# A nanobody against a DUF2019 domain-containing protein

The starting design is a nanobody (VHH) that cannot be placed reliably on its target, a DUF2019 domain-containing protein from Pseudomonadota. Every structure and every change in binding described here is a computer prediction, not a measurement.

Target: MKFNNVAQAIQYFEKYSDIHGKATLEGNYKLANSSYKKIVSAKNYLLSMDEIDSLEVLLHSKSNSVINWAASYLLFSKNFSEISQEKLAEIANTSDIFGLAAETILSEWKLGNLSLEN

Starting nanobody: QVQLQESGGGLVQPGGSLRLSCAASGFIDDRYAMYWVRQAPEKGLEWVSTINIYREKKYYKDSVKGRFTVSRDNAKNTLYLQMNSLKPEDAAQYYCARARVTGSGPFKIDYRGQGTQVTVSS

Here is the predicted structure of the unmutated complex.
Amino acid sequence: MKFNNVAQAIQYFEKYSDIHGKATLEGNYKLANSSYKKIVSAKNYLLSMDEIDSLEVLLHSKSNSVINWAASYLLFSKNFSEISQEKLAEIANTSDIFGLAAETILSEWKLGNLSLEN
Amino acid sequence: QVQLQESGGGLVQPGGSLRLSCAASGFIDDRYAMYWVRQAPEKGLEWVSTINIYREKKYYKDSVKGRFTVSRDNAKNTLYLQMNSLKPEDAAQYYCARARVTGSGPFKIDYRGQGTQVTVSS
């Protein structure tokens, strides 16, 4: 995907983060992995524009998958790292696959195992 | 590169039990989550169970809770699915898959094996 601006990249990120979550619940691994690549492409655009912090708006999504995705990158933000940890901790208390993902992201981040490259 | 090999499928009567195995090669750490998915004829893929990288958290589709148990032996690099009280609706090709947290974001599903057939006939 070629992005024309930051707002377009954020909308694309949000859309495919939500689709990725639904596809994961359904075992639709082809759609999940296709969506993964699209999310990463939007993230890479945002990084190239020095606009990763613009993902902050997505921490207020109704979709736990969208929050997990946005927070996982915002953990590296000086401005939004603490709130991203709080959002992930809240989701980690759910007894579903999104809680598992949130718990894993936090655990890996605390161990120093995450990076912005993917 | 990772290869997954499922085994343990077969024919059982309703109420019977089977234990599926998924042998994996190329795992280098416990950063992976492992999945069981299944596909019945003329149906899409359906998630069955997930176990996280530390074997502390196990997740199941509601229709299999209490009947299926997922487990992982990291020393043997093997994932298991114990299936008890099997029903005709459990008949499917069963696949294992893995996913990892890589750099960022939720899980990327890396690989799926060839599958093993479970048949339940009355």

Residues are numbered sequentially along each chain, not by an antibody scheme. All edits are in the nanobody, and each mutant is made from the running best, which changes only where stated.

## CDR2 and the middle of CDR3

What does changing isoleucine 53 to leucine in CDR2 do? Predicted affinity stays about the same. Leu53 makes no consistent contact with the target, which may be why reshaping this hydrophobic side chain matters little.

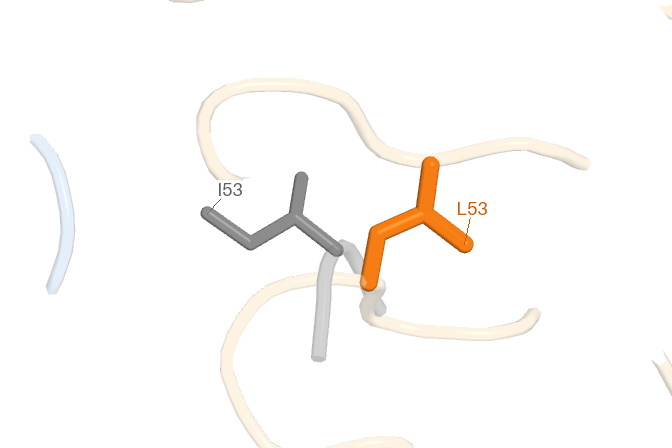
Isoleucine 53 to leucine, with the old binder overlaid on the new pose, the old side chain gray and the new orange; target residues, blue in close-ups, are too distant to appear. Only one of the repeated predictions is pictured each time, with dashes for its possible hydrogen bonds; the description keeps to bonds found in a majority of the models.

What about proline 106 to serine in CDR3? Predicted binding is essentially unchanged. The nanobody's placement is uncertain with either residue, so no contacts can be compared.

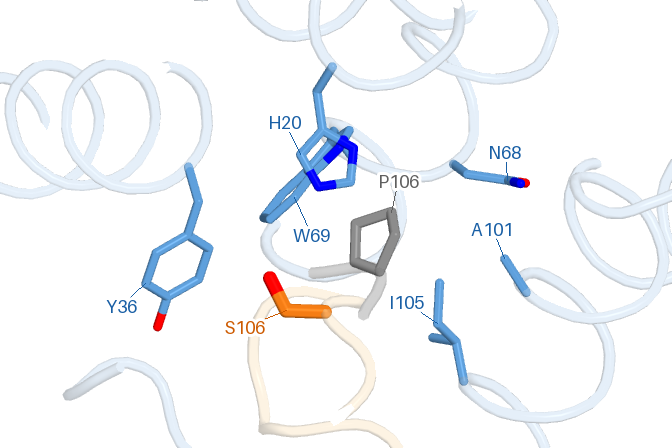
Proline 106 to serine, with target Asn68, Trp69 and Ile105.

How do serine 104 to aspartate and lysine 108 to threonine fare? Predicted affinity increases, and this mutant becomes the running best. A defined pose emerges: Asp104, a good hydrogen-bond acceptor, bonds to target Tyr36, Tyr73 and Asn118, while Thr108 bonds to target His20 and rests against target Asn33. Either edit, or both, could be responsible.

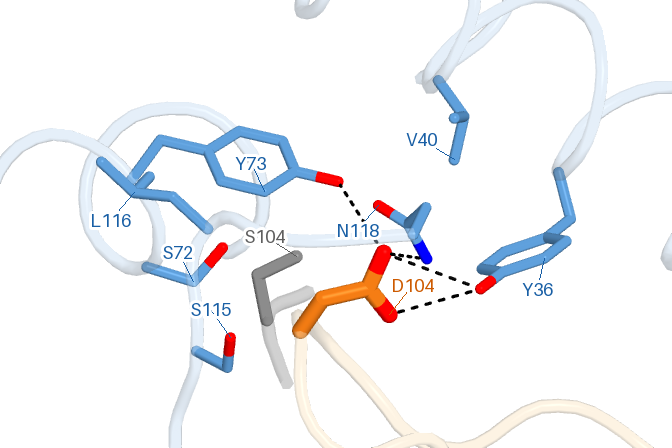
Serine 104 to aspartate, with target Tyr36, Tyr73 and Asn118.

What follows from aspartate 104 to isoleucine? Predicted binding is weaker. Isoleucine cannot make aspartate's side-chain hydrogen bonds, and the pose becomes uncertain, suggesting that those bonds anchor the loop.

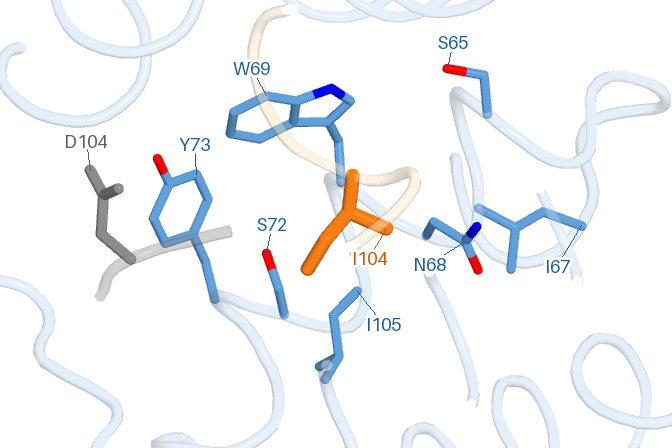
Aspartate 104 to isoleucine, overlaid on the earlier pose, with target Trp69, Ser72 and Tyr73.

## CDR3 along the target's helices

What happens with glycine 105 to tyrosine and phenylalanine 107 to histidine? Predicted affinity decreases. Where glycine only grazes the surface, Tyr105 meets target His20, Asn68, Trp69 and Ile105. However, Pro106 loses target Trp69 and Thr108 loses its bond to target His20, so the tyrosine may displace its neighbors. The more polar His107 also gives up target Thr104.

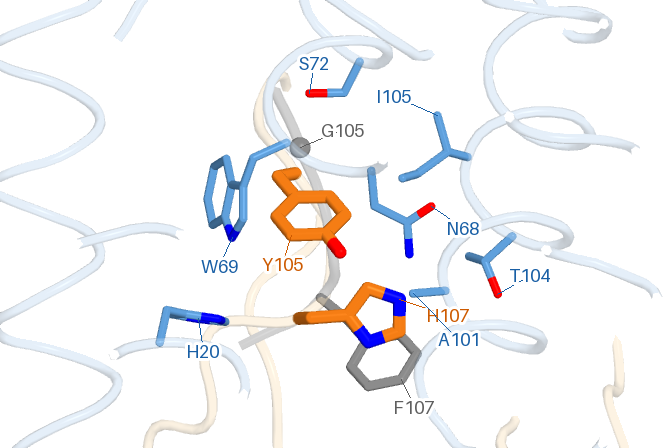
Glycine 105 to tyrosine and phenylalanine 107 to histidine, with target His20, Trp69 and Thr104.

How about valine 101 to asparagine, threonine 102 to serine and proline 106 to valine? The mutant is predicted to bind more weakly. Position 101 nearly lets go of target Glu108, position 106 loses target Asn68, and Asp104 loses its bond to target Tyr36, although Ser102 still touches that tyrosine. No single edit can be blamed.

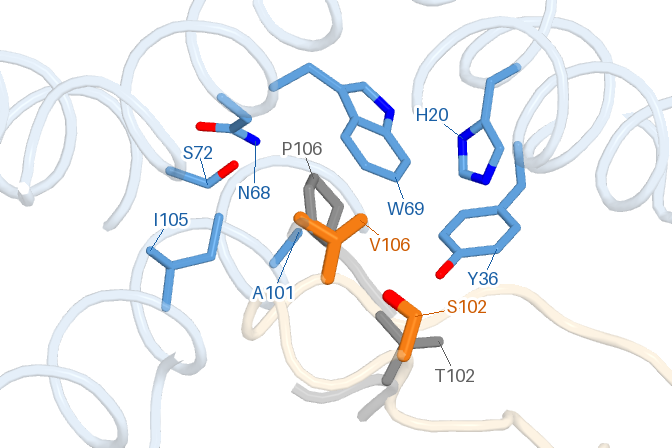
Proline 106 to valine and threonine 102 to serine, with target Tyr36, Asn68 and Trp69.

What do phenylalanine 107 to tyrosine and threonine 108 to isoleucine do? They lower predicted affinity, and the pose is no longer reliable. Possible causes are adding a hydroxyl beside nonpolar target Leu100 and Ala101, and removing the one that bonds to target His20.

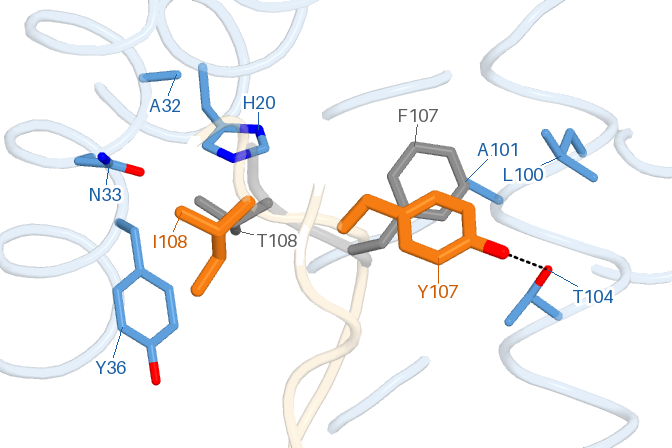
Phenylalanine 107 to tyrosine and threonine 108 to isoleucine, with target His20, Leu100 and Ala101.

## CDR1, CDR2 and position 104

What comes of arginine 31 to tryptophan, arginine 55 to asparagine and aspartate 104 to leucine? Predicted binding is far weaker, with no dependable pose. Neither arginine has much contact to lose, so Asp104's missing hydrogen bonds are a plausible cause, though not an isolated one.

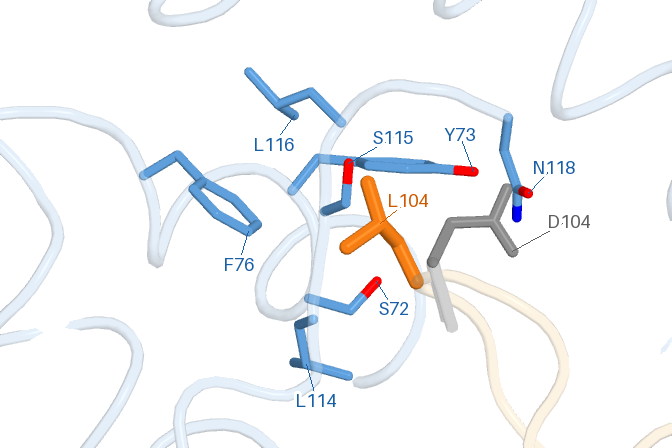
Aspartate 104 to leucine, with target Ser72, Tyr73 and Asn118.

And tyrosine 59 to tryptophan with aspartate 104 to phenylalanine? Predicted affinity falls sharply, and placement is again uncertain. Phenylalanine cannot replace aspartate's polar bonds, and tryptophan may fit poorly where Tyr59 lies against target Ser95, Asp96 and Leu100.

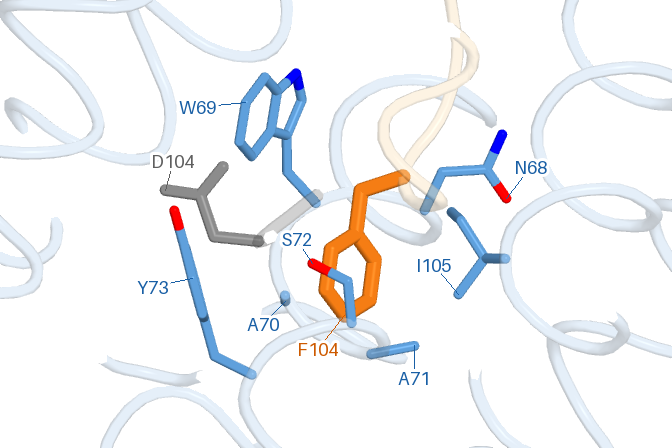
Aspartate 104 to phenylalanine, overlaid on the earlier pose, with target Trp69, Ser72 and Tyr73.

## Position 106 and the flanks of CDR3

What does proline 106 to phenylalanine do? Predicted binding is stronger, and the edit joins the running best. Phe106 keeps proline's contacts with target Asn68, Trp69 and Ile105 and also reaches target Ala101, while Asp104 now touches target Trp69. Fuller packing apparently outweighs the losses, which include Thr108's bond to target His20.

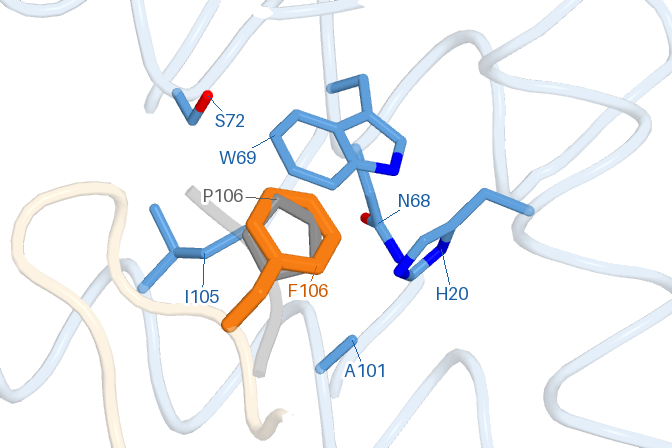
Proline 106 to phenylalanine, with target Trp69, Ala101 and Ile105.

How do arginine 55 to glycine, glycine 105 to alanine and isoleucine 109 to phenylalanine fare? Predicted affinity decreases greatly. In the running best, Arg55 forms a salt bridge with target Glu103, which glycine cannot keep. Ala105 finds no stable contact, and Thr102 leaves target Tyr36. Phe109 adds target Thr24 and Ala32, evidently without compensating.

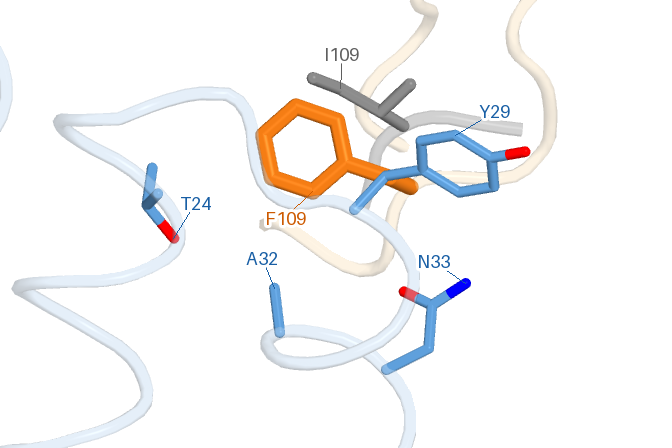
Isoleucine 109 to phenylalanine, with target Thr24, Tyr29 and Ala32.

What about threonine 102 to valine and phenylalanine 106 to tryptophan? Predicted binding weakens. Val102 stays against target Tyr36, and Trp106 touches more of the target, even hydrogen-bonding to its Ser72. Yet Val101 loses target Glu108 and Asp104 loses target Trp69, so the larger ring may shift the loop.

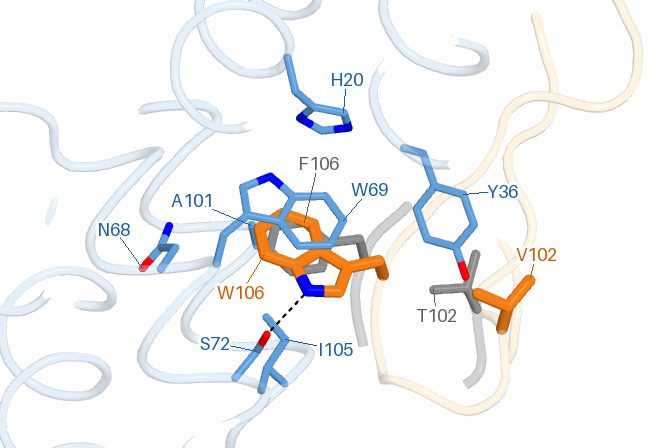
Phenylalanine 106 to tryptophan and threonine 102 to valine, with target Tyr36, Trp69 and Ser72.

What follows from arginine 55 to glutamate and isoleucine 109 to valine? Predicted affinity drops. Val109 preserves the contact with target Tyr29 and the backbone bond to target Asn33. The likelier cause is Glu55, which replaces a salt bridge to target Glu103 with a nearby like charge.

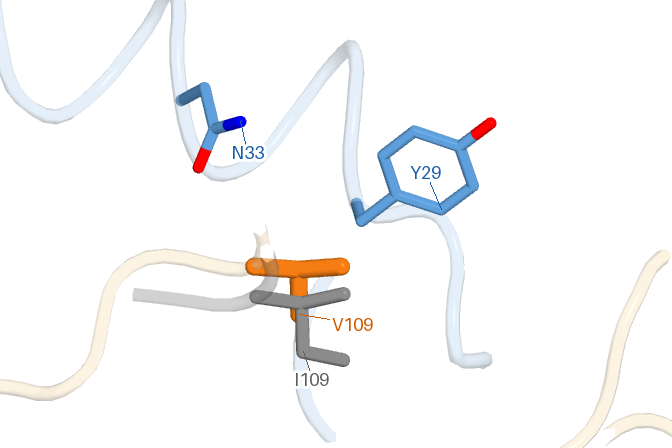
Isoleucine 109 to valine, with target Tyr29 and Asn33.

What happens with threonine 102 to isoleucine and glycine 105 to valine? Predicted binding is much weaker, and the pose becomes unreliable. Thr102 had rested on target Tyr36, while Gly105 only brushed the surface. The loop may need glycine's small size or backbone freedom, though the two effects cannot be separated.

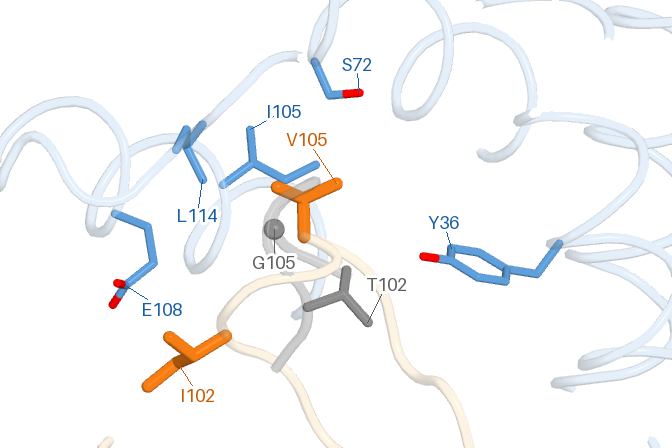
Glycine 105 to valine and threonine 102 to isoleucine, with target Tyr36, Ser72 and Ile105.

How about phenylalanine 106 to proline and isoleucine 109 to proline? Predicted affinity rises, and both edits are carried forward. Pro106 gives up target Ala101, but Pro109 adds target Thr24 and Ala32 while retaining target Tyr29 and Asn33. Binder Tyr35 also gains a bond to the backbone of target Thr24. Only Pro109 distinguishes this mutant from the running best before Phe106, so it earns the credit, perhaps by stiffening the loop.

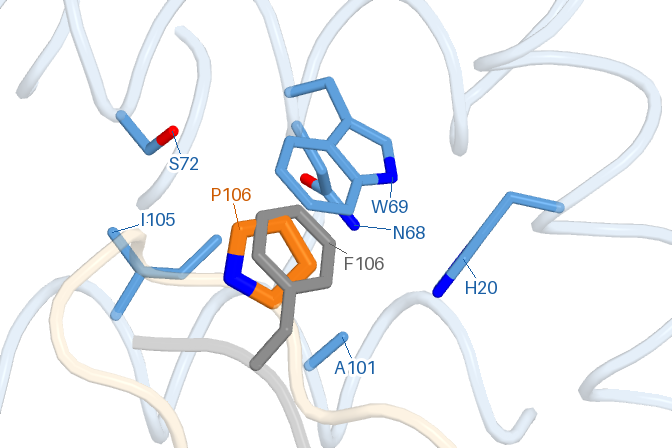
Phenylalanine 106 to proline, with target Trp69, Ala101 and Ile105.

## Around target Leu100 and Glu108

What do tyrosine 59 to phenylalanine, glycine 105 to alanine and phenylalanine 107 to proline do? They cause a large decrease in predicted affinity. Phe59 still meets target Leu100 and Ala105 settles against target Ile105, but Pro107 loses target Thr24, Ile97 and Leu100. Uncovering that largely hydrophobic patch probably contributes.

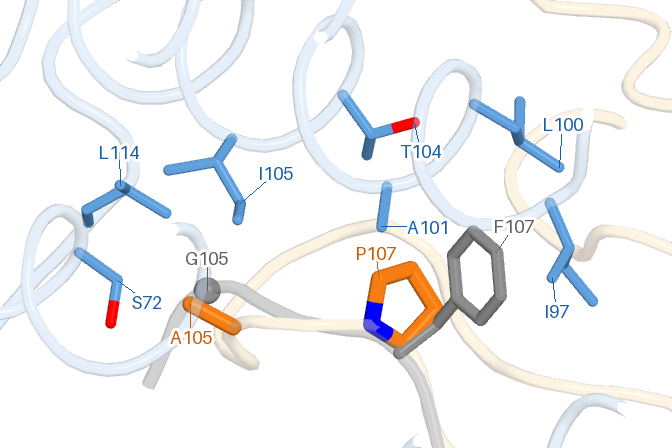
Phenylalanine 107 to proline and glycine 105 to alanine, with target Ile97, Leu100 and Ile105.

And tyrosine 59 to arginine with proline 106 to serine? Predicted binding is weaker. Arg59 gains a salt bridge to target Glu103 and hydrogen bonds to the target's backbone, but Ser106 loses target Asn68 and Ile105. The new polar contacts may not repay the lost packing and the cost of taking arginine out of water.

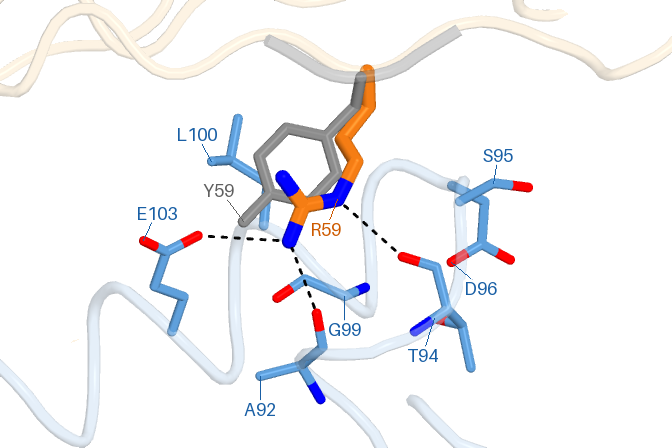
Tyrosine 59 to arginine, with target Asp96, Leu100 and Glu103.

What comes of arginine 31 to aspartate, valine 101 to isoleucine and glycine 103 to lysine? Predicted affinity increases, and all three enter the running best. Ile101 keeps target Glu108 and extends to target Thr104, to which binder Tyr32 now hydrogen-bonds. These gains may outweigh losing Arg31's salt bridge to target Glu108 and Gly103's bond to target Asn118. Lys103 retains the backbone bond to target Ser115.

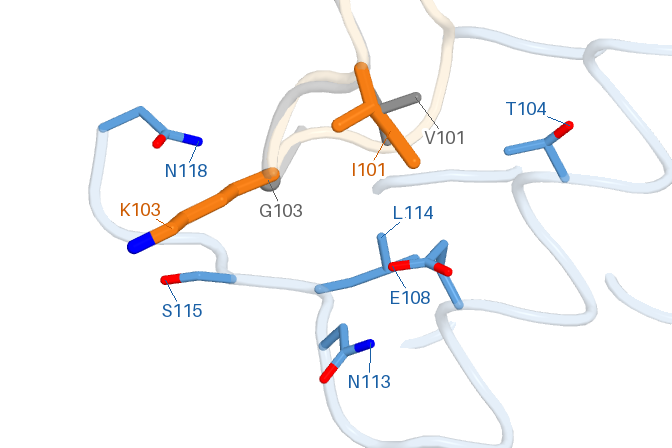
Glycine 103 to lysine and valine 101 to isoleucine, with target Thr104, Glu108 and Ser115.

How do arginine 100 to lysine and phenylalanine 107 to proline fare? Predicted binding becomes far weaker. Arg100 has only a glancing contact with target Tyr36 to lose. Pro107 again abandons target Ile97 and Leu100, and binder Tyr32 and Tyr35 lose their hydrogen bonds, suggesting that the aromatic ring supports the surrounding interface.

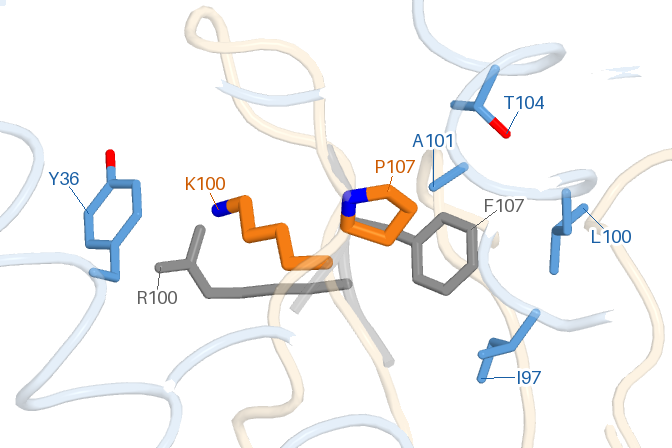
Phenylalanine 107 to proline and arginine 100 to lysine, with target Tyr36, Ile97 and Leu100.

## The whole interface

The best design differs from the start by Asp31, Ile101, Lys103, Asp104, Thr108 and Pro109. Its interface is confidently modelled, and its predicted binding is far stronger than the starting design's.

Best design: QVQLQESGGGLVQPGGSLRLSCAASGFIDDDYAMYWVRQAPEKGLEWVSTINIYREKKYYKDSVKGRFTVSRDNAKNTLYLQMNSLKPEDAAQYYCARARITKDGPFTPDYRGQGTQVTVSS

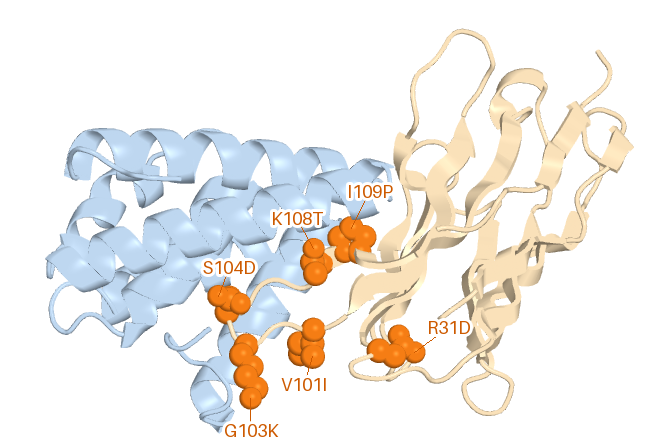
The final complex, with the target pale blue, the binder pale orange and side chains that differ from the start as orange spheres.

The predictions favor a CDR3 that combines a polar anchor with hydrophobic packing. Aspartate suits position 104, bonding to target Tyr36, Tyr73 and Asn118, and threonine at 108 offers a hydroxyl to target His20. Phenylalanine at 107 covers target Ile97, Leu100 and Ala101. Proline or phenylalanine at 106 fits against target Trp69 and Ile105, proline at 109 against target Thr24, Tyr29 and Ala32, and isoleucine at 101 against target Thr104 and Glu108. Binder tyrosines 32, 35 and 59 and framework Trp47 add aromatic support, while binder Lys57 pairs with target Glu103.

The predictions argue against hydrophobic residues at 104. With less certainty, because the edits come in combinations, they also disfavor replacing Gly105, Phe107 or Thr102, and placing a negative charge near target Glu103. Extra contacts from a larger side chain often fail to raise predicted affinity when its neighbors lose theirs.